# Reshaping a nanobody against a PepSY-like domain

The target is a putative beta-lactamase-inhibitor-like, PepSY-like domain-containing protein from Chitinophaga. Its binding site spans several strands and neighboring loops, mixing aromatic and aliphatic side chains with charged ones.

The target sequence is: MKKLILIICVALVSSGTTFAQKKSAKKTKKVVAKTEVVAPVVVKDAFQQNFSGSDAKWSKNYSGHWVANFTKEEVKTTAEYDESGKWVATRSAYAGDKLPETVATTVKAKYPAATIKDGWRIERSDVAAYYKVNIQDNGTEKAVLINEAGTITE

The starting binder is a 124-residue nanobody: QVQLVESGGGLVQAGGSLKVSCAASGRTLSRYAIAWFRQAPGKEREFVSGINVRGKTIYADSVKGRFTISRDNTKNTVSLQMDSLKPEDTAVYYCAADHGEGSWFSSLEDLLYWGQGTQVTVSS

A model of the two together, with the target as the first chain:
Amino acid sequence: MKKLILIICVALVSSGTTFAQKKSAKKTKKVVAKTEVVAPVVVKDAFQQNFSGSDAKWSKNYSGHWVANFTKEEVKTTAEYDESGKWVATRSAYAGDKLPETVATTVKAKYPAATIKDGWRIERSDVAAYYKVNIQDNGTEKAVLINEAGTITE
Amino acid sequence: QVQLVESGGGLVQAGGSLKVSCAASGRTLSRYAIAWFRQAPGKEREFVSGINVRGKTIYADSVKGRFTISRDNTKNTVSLQMDSLKPEDTAVYYCAADHGEGSWFSSLEDLLYWGQGTQVTVSS
């Protein structure tokens, strides 16, 4: 007699009701990590419309929004959507030596002694896209904001 | 550069009330969305409440109905009124600034400036 054993994982932080009947258990604290939750179809469709062909790992942030984690052209990227699939933000993470040259040059011109630690390109539905560059200047950590025209704004 | 300063922390008994305030030096807060975060010993920093430039507010579920965020552009402050305090509200409370409409629905990377924090302690 062949038996199909259904393994249901118990949620940890997010409470996995899908696990409801753990057997063994038990034995596996197989937790859907924050990055591997199931996003609604409307959200996944919106993501594919913007980033066709990309494979993302999904999570929810503290605002209840859906976040796709993926790589776009070798840059670690997140795309954020509300529960209805409306785009909220796209963020690209840069190591300090990988920032666009115009951005790095602008920062070094104003802060010639600073070390550029890292930076982000931030696209949001509510503001024009910009760079946030984290620097250390004489032992003090600062963030420098640079618009797409290459001008320091804050 | 904006420097945010929190004030109003202290010791209060469970069931009591406390008001913390966030002020800025050098620039007005009226151009920023402001969020409160808190961090208890041994825990991750967590979102508490936020208010954008148009007065739209959001609250974490754990504080909704007990905490009220408000902004007073005349005094250049954002305040968090904390009522019905519980021992689990004990934490360092930080204010943080974002662009005007508020990305505090999104990610800590969007936050431009942080204060140094004010301690709130709720005794049993």
């Amino acid at each position: 007699m062949k038996k199909l054993i259904l393994i249901i994982c118990v949620a940890l932080v997010s409470s996995g009701t899908t696990f409801a009947q753990k057997k063994s258990a038990k034995k596996t604290k197989k937790v859907v990590a924050k990055t591997e939750v199931v996003a609604p179809v409307v959200v996944k469709d919106a993501f594919q419309q913007n980033f066709s062909g990309s494979d993302a790992k999904w999570s929810k942030n503290y605002s209840g929004h859906w976040v796709a984690n993926f790589t776009k052209e070798e840059v670690k990227t997140t795309a954020e959507y509300d529960e209805s699939g409306k785009w909220v933000a796209t963020r690209s993470a840069y190591a300090g030596d990988k920032l666009p040259e115009t951005v790095a040059t602008t920062v070094k011109a104003k802060y010639p002694a600073a070390t550029i630690k890292d930076g982000w390109r931030i696209e949001r539905s509510d503001v024009a896209a910009y760079y946030k560059v984290n620097i250390q200047d004489n032992g003090t950590e600062k963030a420098v904001l640079i618009n797409e025209a290459g001008t320091i704004t804050e | 550069q904006v420097q945010l300063v929190e004030s109003g922390g202290g010791l209060v008994q469970a069931g009591g009330s406390l008001k913390v305030s966030c002020a800025a030096s050098g620039r007005t807060l009226s151009r920023y969305a402001i969020a409160w975060f808190r961090q208890a010993p041994g825990k991750e920093r967590e979102f508490v409440s936020g208010i954008n430039v148009r007065g739209k507010t959001i609250y974490a579920d754990s504080v909704k109905g007990r905490f009220t965020i408000s902004r007073d552009n005349t005094k250049n402050t954002v305040s968090l009124q904390m009522d019905s305090l519980k021992p689990e509200d004990t934490a360092v409370y930080y204010c943080a600034a974002d662009h005007g409409e508020g990305s505090w629905f999104s990610s800590l990377e969007d936050l431009l400036y942080w204060g140094q924090g004010t301690q709130v302690t709720v005794s049993s």

Numbering is sequential along each chain, with no antibody scheme. All structures and binding effects here are predicted by computer rather than measured. Each step modifies the baseline, the best design so far, and is compared with it.

## 1. What happens when a CDR3 glycine becomes serine?

G100S is computed to be favorable and becomes the baseline. Neither residue makes a steady contact with the target, but the pose shifts. Binder S103 gains backbone and side-chain hydrogen bonds to target D126, and binder F105 settles against target Y62. Serine allows fewer backbone conformations than glycine, so it may help indirectly by shaping the loop.

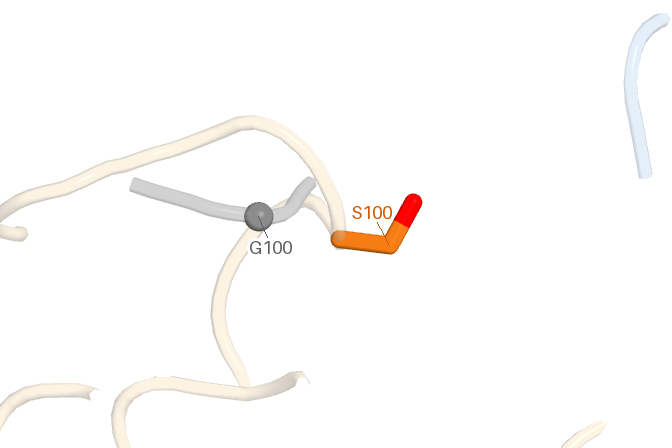
G100S, with no target residue near enough to draw; close-ups show old side chains in gray, new ones in orange and target residues in blue. Dashes in these pictures mark polar contacts in a single prediction; the text goes by what most predictions agree on, which may be fewer bonds.

## 2. Does position 107 need its hydroxyl?

S107A, in CDR3, is computed to be roughly neutral, so serine stays. Alanine keeps both the backbone hydrogen bond to target Y62 and the packing against target R91, neither of which requires a hydroxyl. The pose shifts, adding contacts with target L145 and E154 to no net advantage.

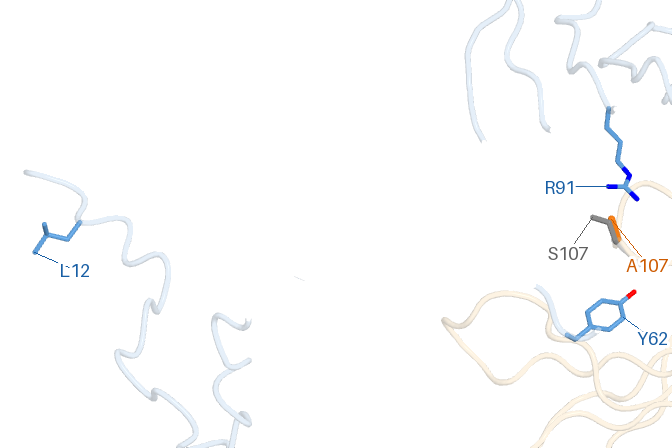
S107A beside target L12, Y62 and R91.

## 3. What do glutamines do at positions 58 and 109?

I58Q + E109Q is computed to be favorable, and both are carried forward. In CDR2, I58 only grazes target Y62 and S63, whereas Q58 packs against Y62. In CDR3, Q109 retains the glutamate's packing on target W120 and backbone hydrogen bond to target K132, and adds a hydrogen bond to W120.

Elsewhere, binder S100 and Y113 gain hydrogen bonds to target E154, and binder Q1 bonds to the backbone of target A143. Glutamine's long, neutral, polar side chain plausibly suits these aromatic neighbors, but neither substitution can be credited alone.

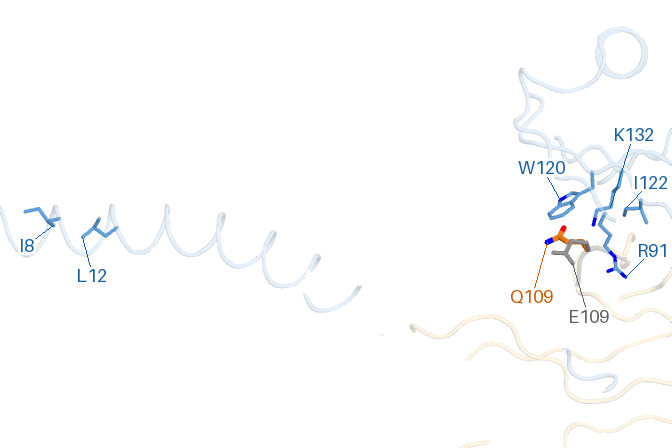
E109Q among target residues including R91, W120, I122 and K132.

## 4. How do longer side chains fare at 106 and 110?

S106R + D110E is computed to be strongly unfavorable and is dropped. In the baseline CDR3, S106 hydrogen-bonds to target E80 and R91, and through its backbone to target N61. D110 forms a salt bridge with R91 and rests against target R124.

The variant has no reliable pose to inspect. Arginine could add bulk and positive charge too close to R91, while glutamate's extra carbon could misplace the salt bridge. Either or both may be responsible.

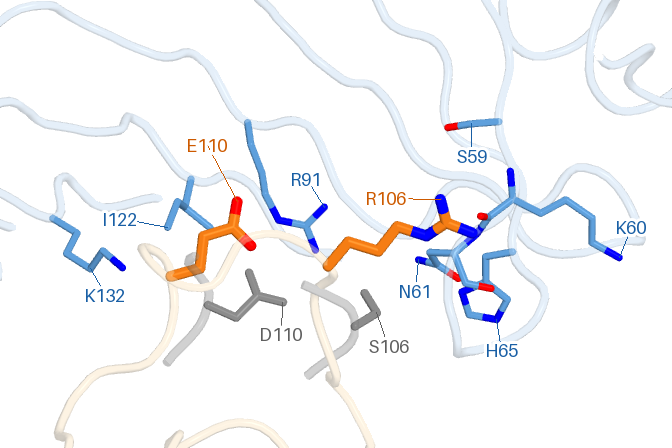
S106R + D110E laid onto the earlier pose, near target residues including N61, R91, I122 and K132.

## 5. Can asparagine stand in for serine at 103?

S103N is computed to be unfavorable, and the baseline stands. This CDR3 serine hydrogen-bonds to target D126 through both backbone and side chain. Asparagine keeps the backbone bond, but its side chain merely leans on D126, suggesting that the short hydroxyl fits this carboxylate better. Binder Q109 also loses its hydrogen bond to target W120, and binder D110 trades packing on target R124 for a salt bridge.

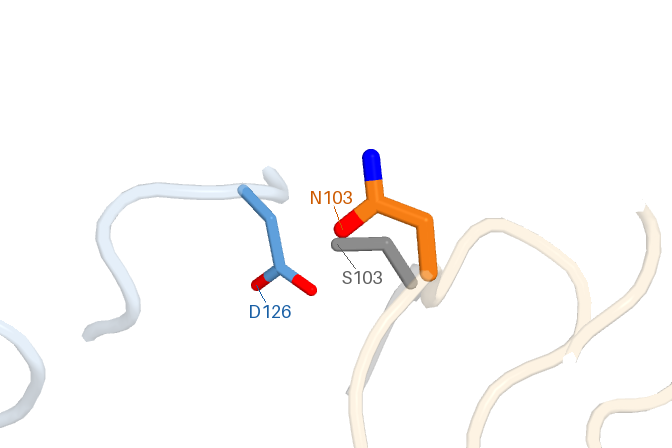
S103N next to target D126.

## 6. What does proline do at 111?

L111P is computed to be highly unfavorable and is discarded. L111, in CDR3, makes a backbone hydrogen bond to target K132, while proline hardly reaches that residue. Proline lacks a backbone NH and restricts the chain's shape, either of which could explain the loss. Despite new contacts with target Y62 and Y130, other hydrogen bonds disappear too, including the one from binder W104's backbone to target R124.

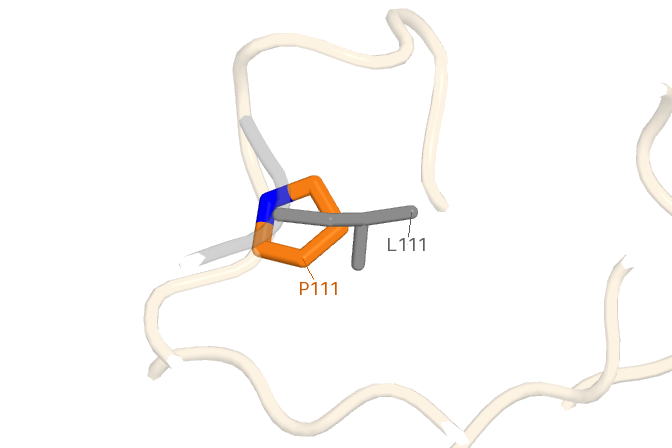
L111P, with no target residue close enough to show.

## 7. Does the branch point matter at 112?

L112I is computed to be favorable and joins the baseline. This CDR3 leucine packs against target K132 and L145. Isoleucine keeps those contacts and adds target Y130. The two side chains are equal in size and similarly hydrophobic, so branching nearer the backbone probably gives a better fit to this patch.

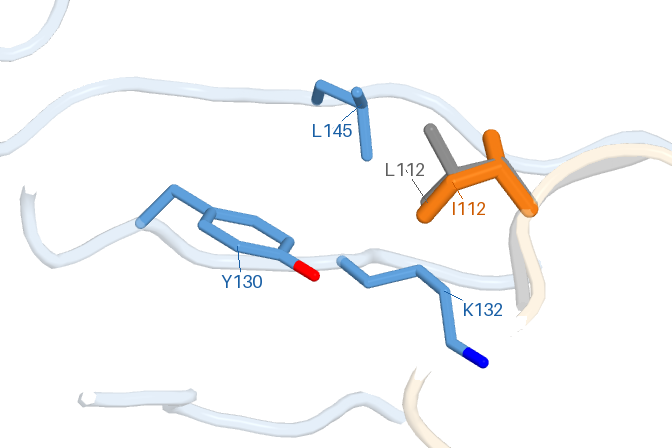
L112I with target Y130, K132 and L145, the old binder laid onto the new pose.

## 8. What comes of adding charges at 99 and 109?

H99K + Q109E is computed to be unfavorable, so neither is kept. In CDR3, H99 lies against target V127 and Y130, while lysine touches Y130 and L145 instead. At 109, glutamate makes the same contacts with target W120 and K132 as glutamine now does.

Binder S100 gains a backbone bond to target E154, but binder W104 loses its own to target D126, and binder D110 stops packing on target R124. A flat ring may suit the V127 and Y130 surface better than a flexible, charged chain, though the paired change leaves that uncertain.

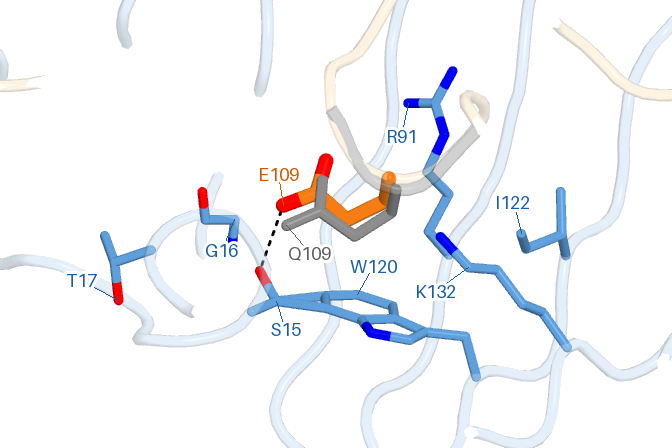
Q109E among target residues including R91, W120, I122 and K132.

## 9. How does an aromatic ring fare at 111?

L111Y is computed to be strongly unfavorable, and leucine remains. The backbone hydrogen bond to target K132 survives, but binder W104 loses its backbone bonds to target R124 and D126, as does binder S106 to target N61. New contacts with target E154 and L145 do not compensate.

Preserving the K132 bond is therefore not enough. Together with the proline result, this suggests that leucine helps hold CDR3 in shape.

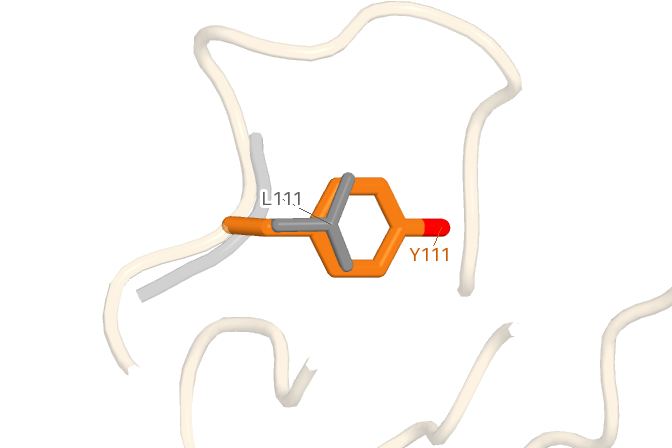
L111Y, with no target residue within drawing range.

## 10. Does the branch point matter at 29?

L29I is computed to make little difference and is not adopted. Neither side chain at this CDR1 position touches the target steadily. The swap is the same as at 112, but here it has no target surface to fit against.

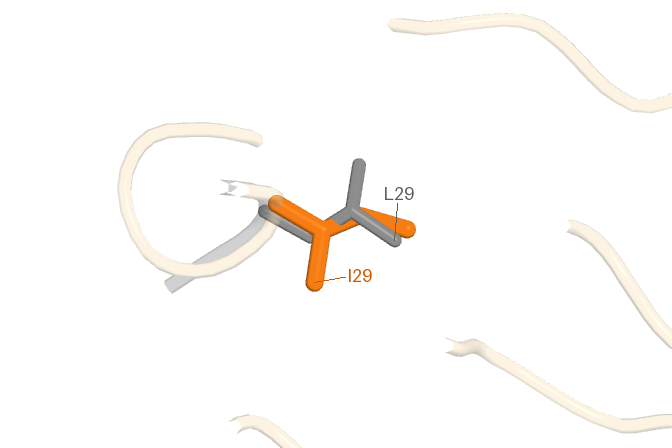
L29I, with no target residue nearby to display.

## 11. What about asparagine at 58 and glutamate at 108?

Q58N + L108E is computed to be about neutral, leaving the baseline unchanged. Q58 packs on target Y62 and by now also hydrogen-bonds to target S63, while the shorter asparagine only brushes them. In CDR3, L108 skims target K132, and glutamate skims Y62 instead. The Q58 contacts may be worth little, or the substitutions may offset each other.

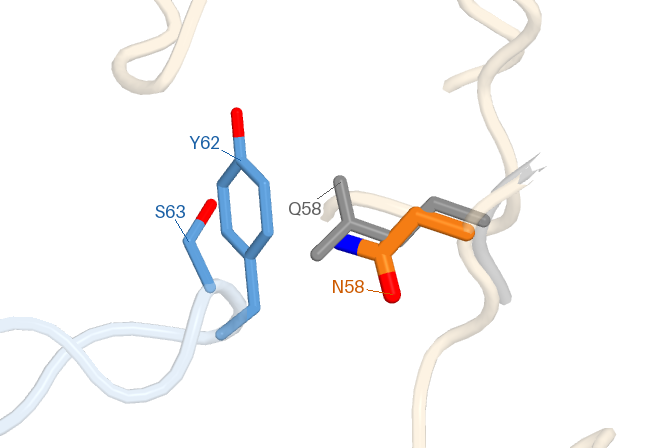
Q58N beside target Y62 and S63.

## 12. How do smaller hydrophobic residues behave at 104 and 111?

W104L + L111V is computed to be unfavorable and is set aside. W104, in CDR3, makes backbone hydrogen bonds to target R124 and D126, whereas leucine has no steady contact. V111 retains the backbone bond to target K132. The pose shifts, with CDR1 gaining contacts to target E154 and binder I112 slipping off K132.

Tryptophan's bulk may help position the backbone. However, L111Y alone breaks the same W104 bonds, so the valine could also be responsible.

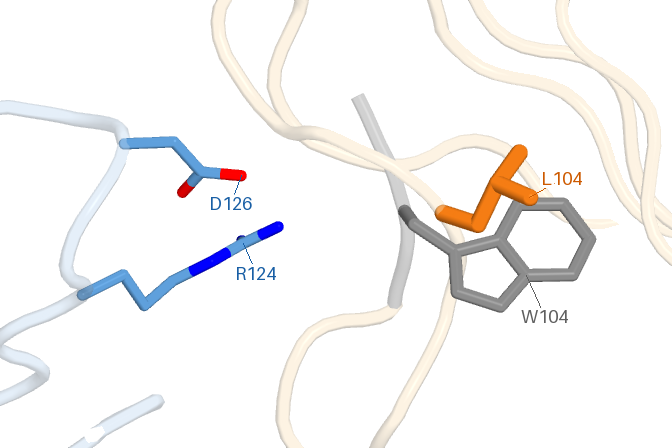
W104L near target R124 and D126.

## 13. What does an extra methyl do at 107?

S107T is computed to be unfavorable, so serine is retained. Threonine makes the same backbone hydrogen bond to target Y62 and still packs on target R91, so the contacts do not explain the result. Since alanine is tolerated on an earlier baseline, the position may simply prefer a small, unbranched side chain.

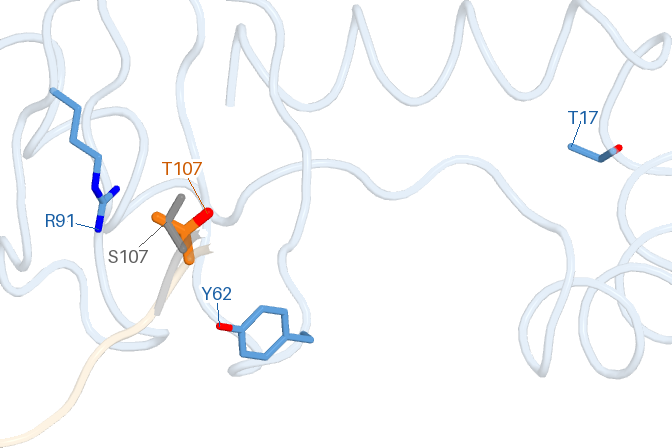
S107T with target T17, Y62 and R91.

## 14. Can polar residues replace the leucines at 108 and 111?

L108Q + L111E is computed to be very unfavorable and is not carried forward. In the baseline, L108 has only a glancing contact with target K132, and L111 bonds to it through the backbone. The variant yields no dependable pose. Suspicion falls more on 111, because a polar residue at 108 is tolerated in step 11, but this pair does not isolate the cause.

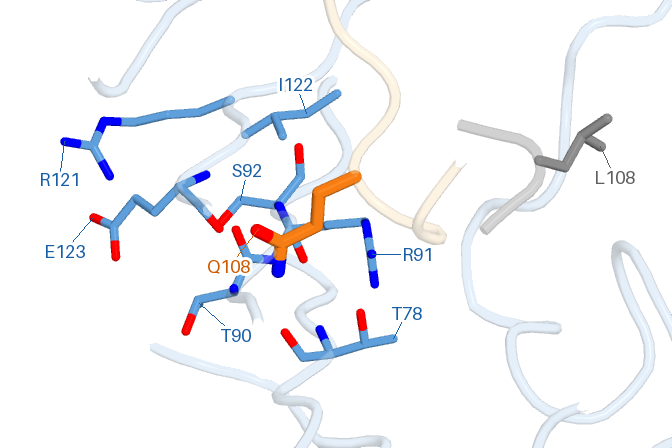
L108Q laid onto the earlier pose, near target residues including T90, R91, R121 and I122.

## 15. What if position 110 loses its charge?

D110I is computed to be strongly unfavorable, and aspartate stays. D110 forms salt bridges with target R91 and R124, while isoleucine only packs against R91. The pose shifts and binder F37 meets target Y62, but binder W104 loses its backbone bonds to target R124 and D126, and binder S106 loses its bond to R91. The carboxylate probably balances the arginines' charge and organizes the surrounding contacts.

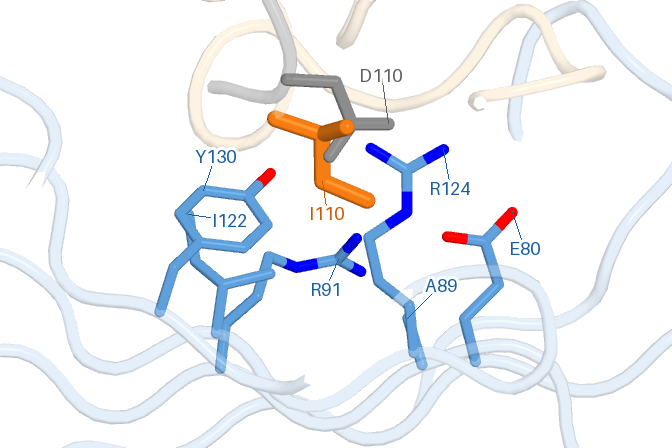
D110I among target residues including E80, R91, R124 and Y130.

## What does this target want?

The best design carries I58Q + G100S + E109Q + L112I. It is predicted to be far better than the start, with a confidently modelled interface.

Its sequence is: QVQLVESGGGLVQAGGSLKVSCAASGRTLSRYAIAWFRQAPGKEREFVSGINVRGKTQYADSVKGRFTISRDNTKNTVSLQMDSLKPEDTAVYYCAADHSEGSWFSSLQDLIYWGQGTQVTVSS

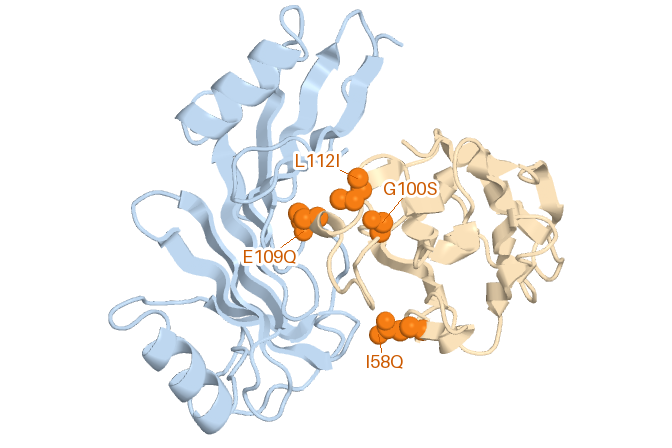
The final complex, with the target in pale blue, the binder in pale orange and side chains that differ from the start as orange spheres.

The predictions favor an interface carried mainly by CDR3, with acidic and small polar residues meeting the target's charges. Binder D110 pairs with target R91 and R124, and binder D98 also pairs with R124. Serine suits 103, facing target D126, and 106, facing target E80 and R91. Position 107 does best with a small, unbranched residue.

For packing, the models favor isoleucine at 112 against target Y130, K132 and L145. Binder H99 covers target V127 and Y130, while binder F47 and F105 meet target Y62. Glutamines at 58 and 109 help as a pair.

Loop shape appears to matter too. The predictions favor serine over glycine at 100 and, less certainly, keeping W104. They argue most strongly against replacing L111, making 110 hydrophobic, or lengthening 106 and 110 together. Extra contacts with target E154 do not rescue the variants that lose their hold on R124 and D126.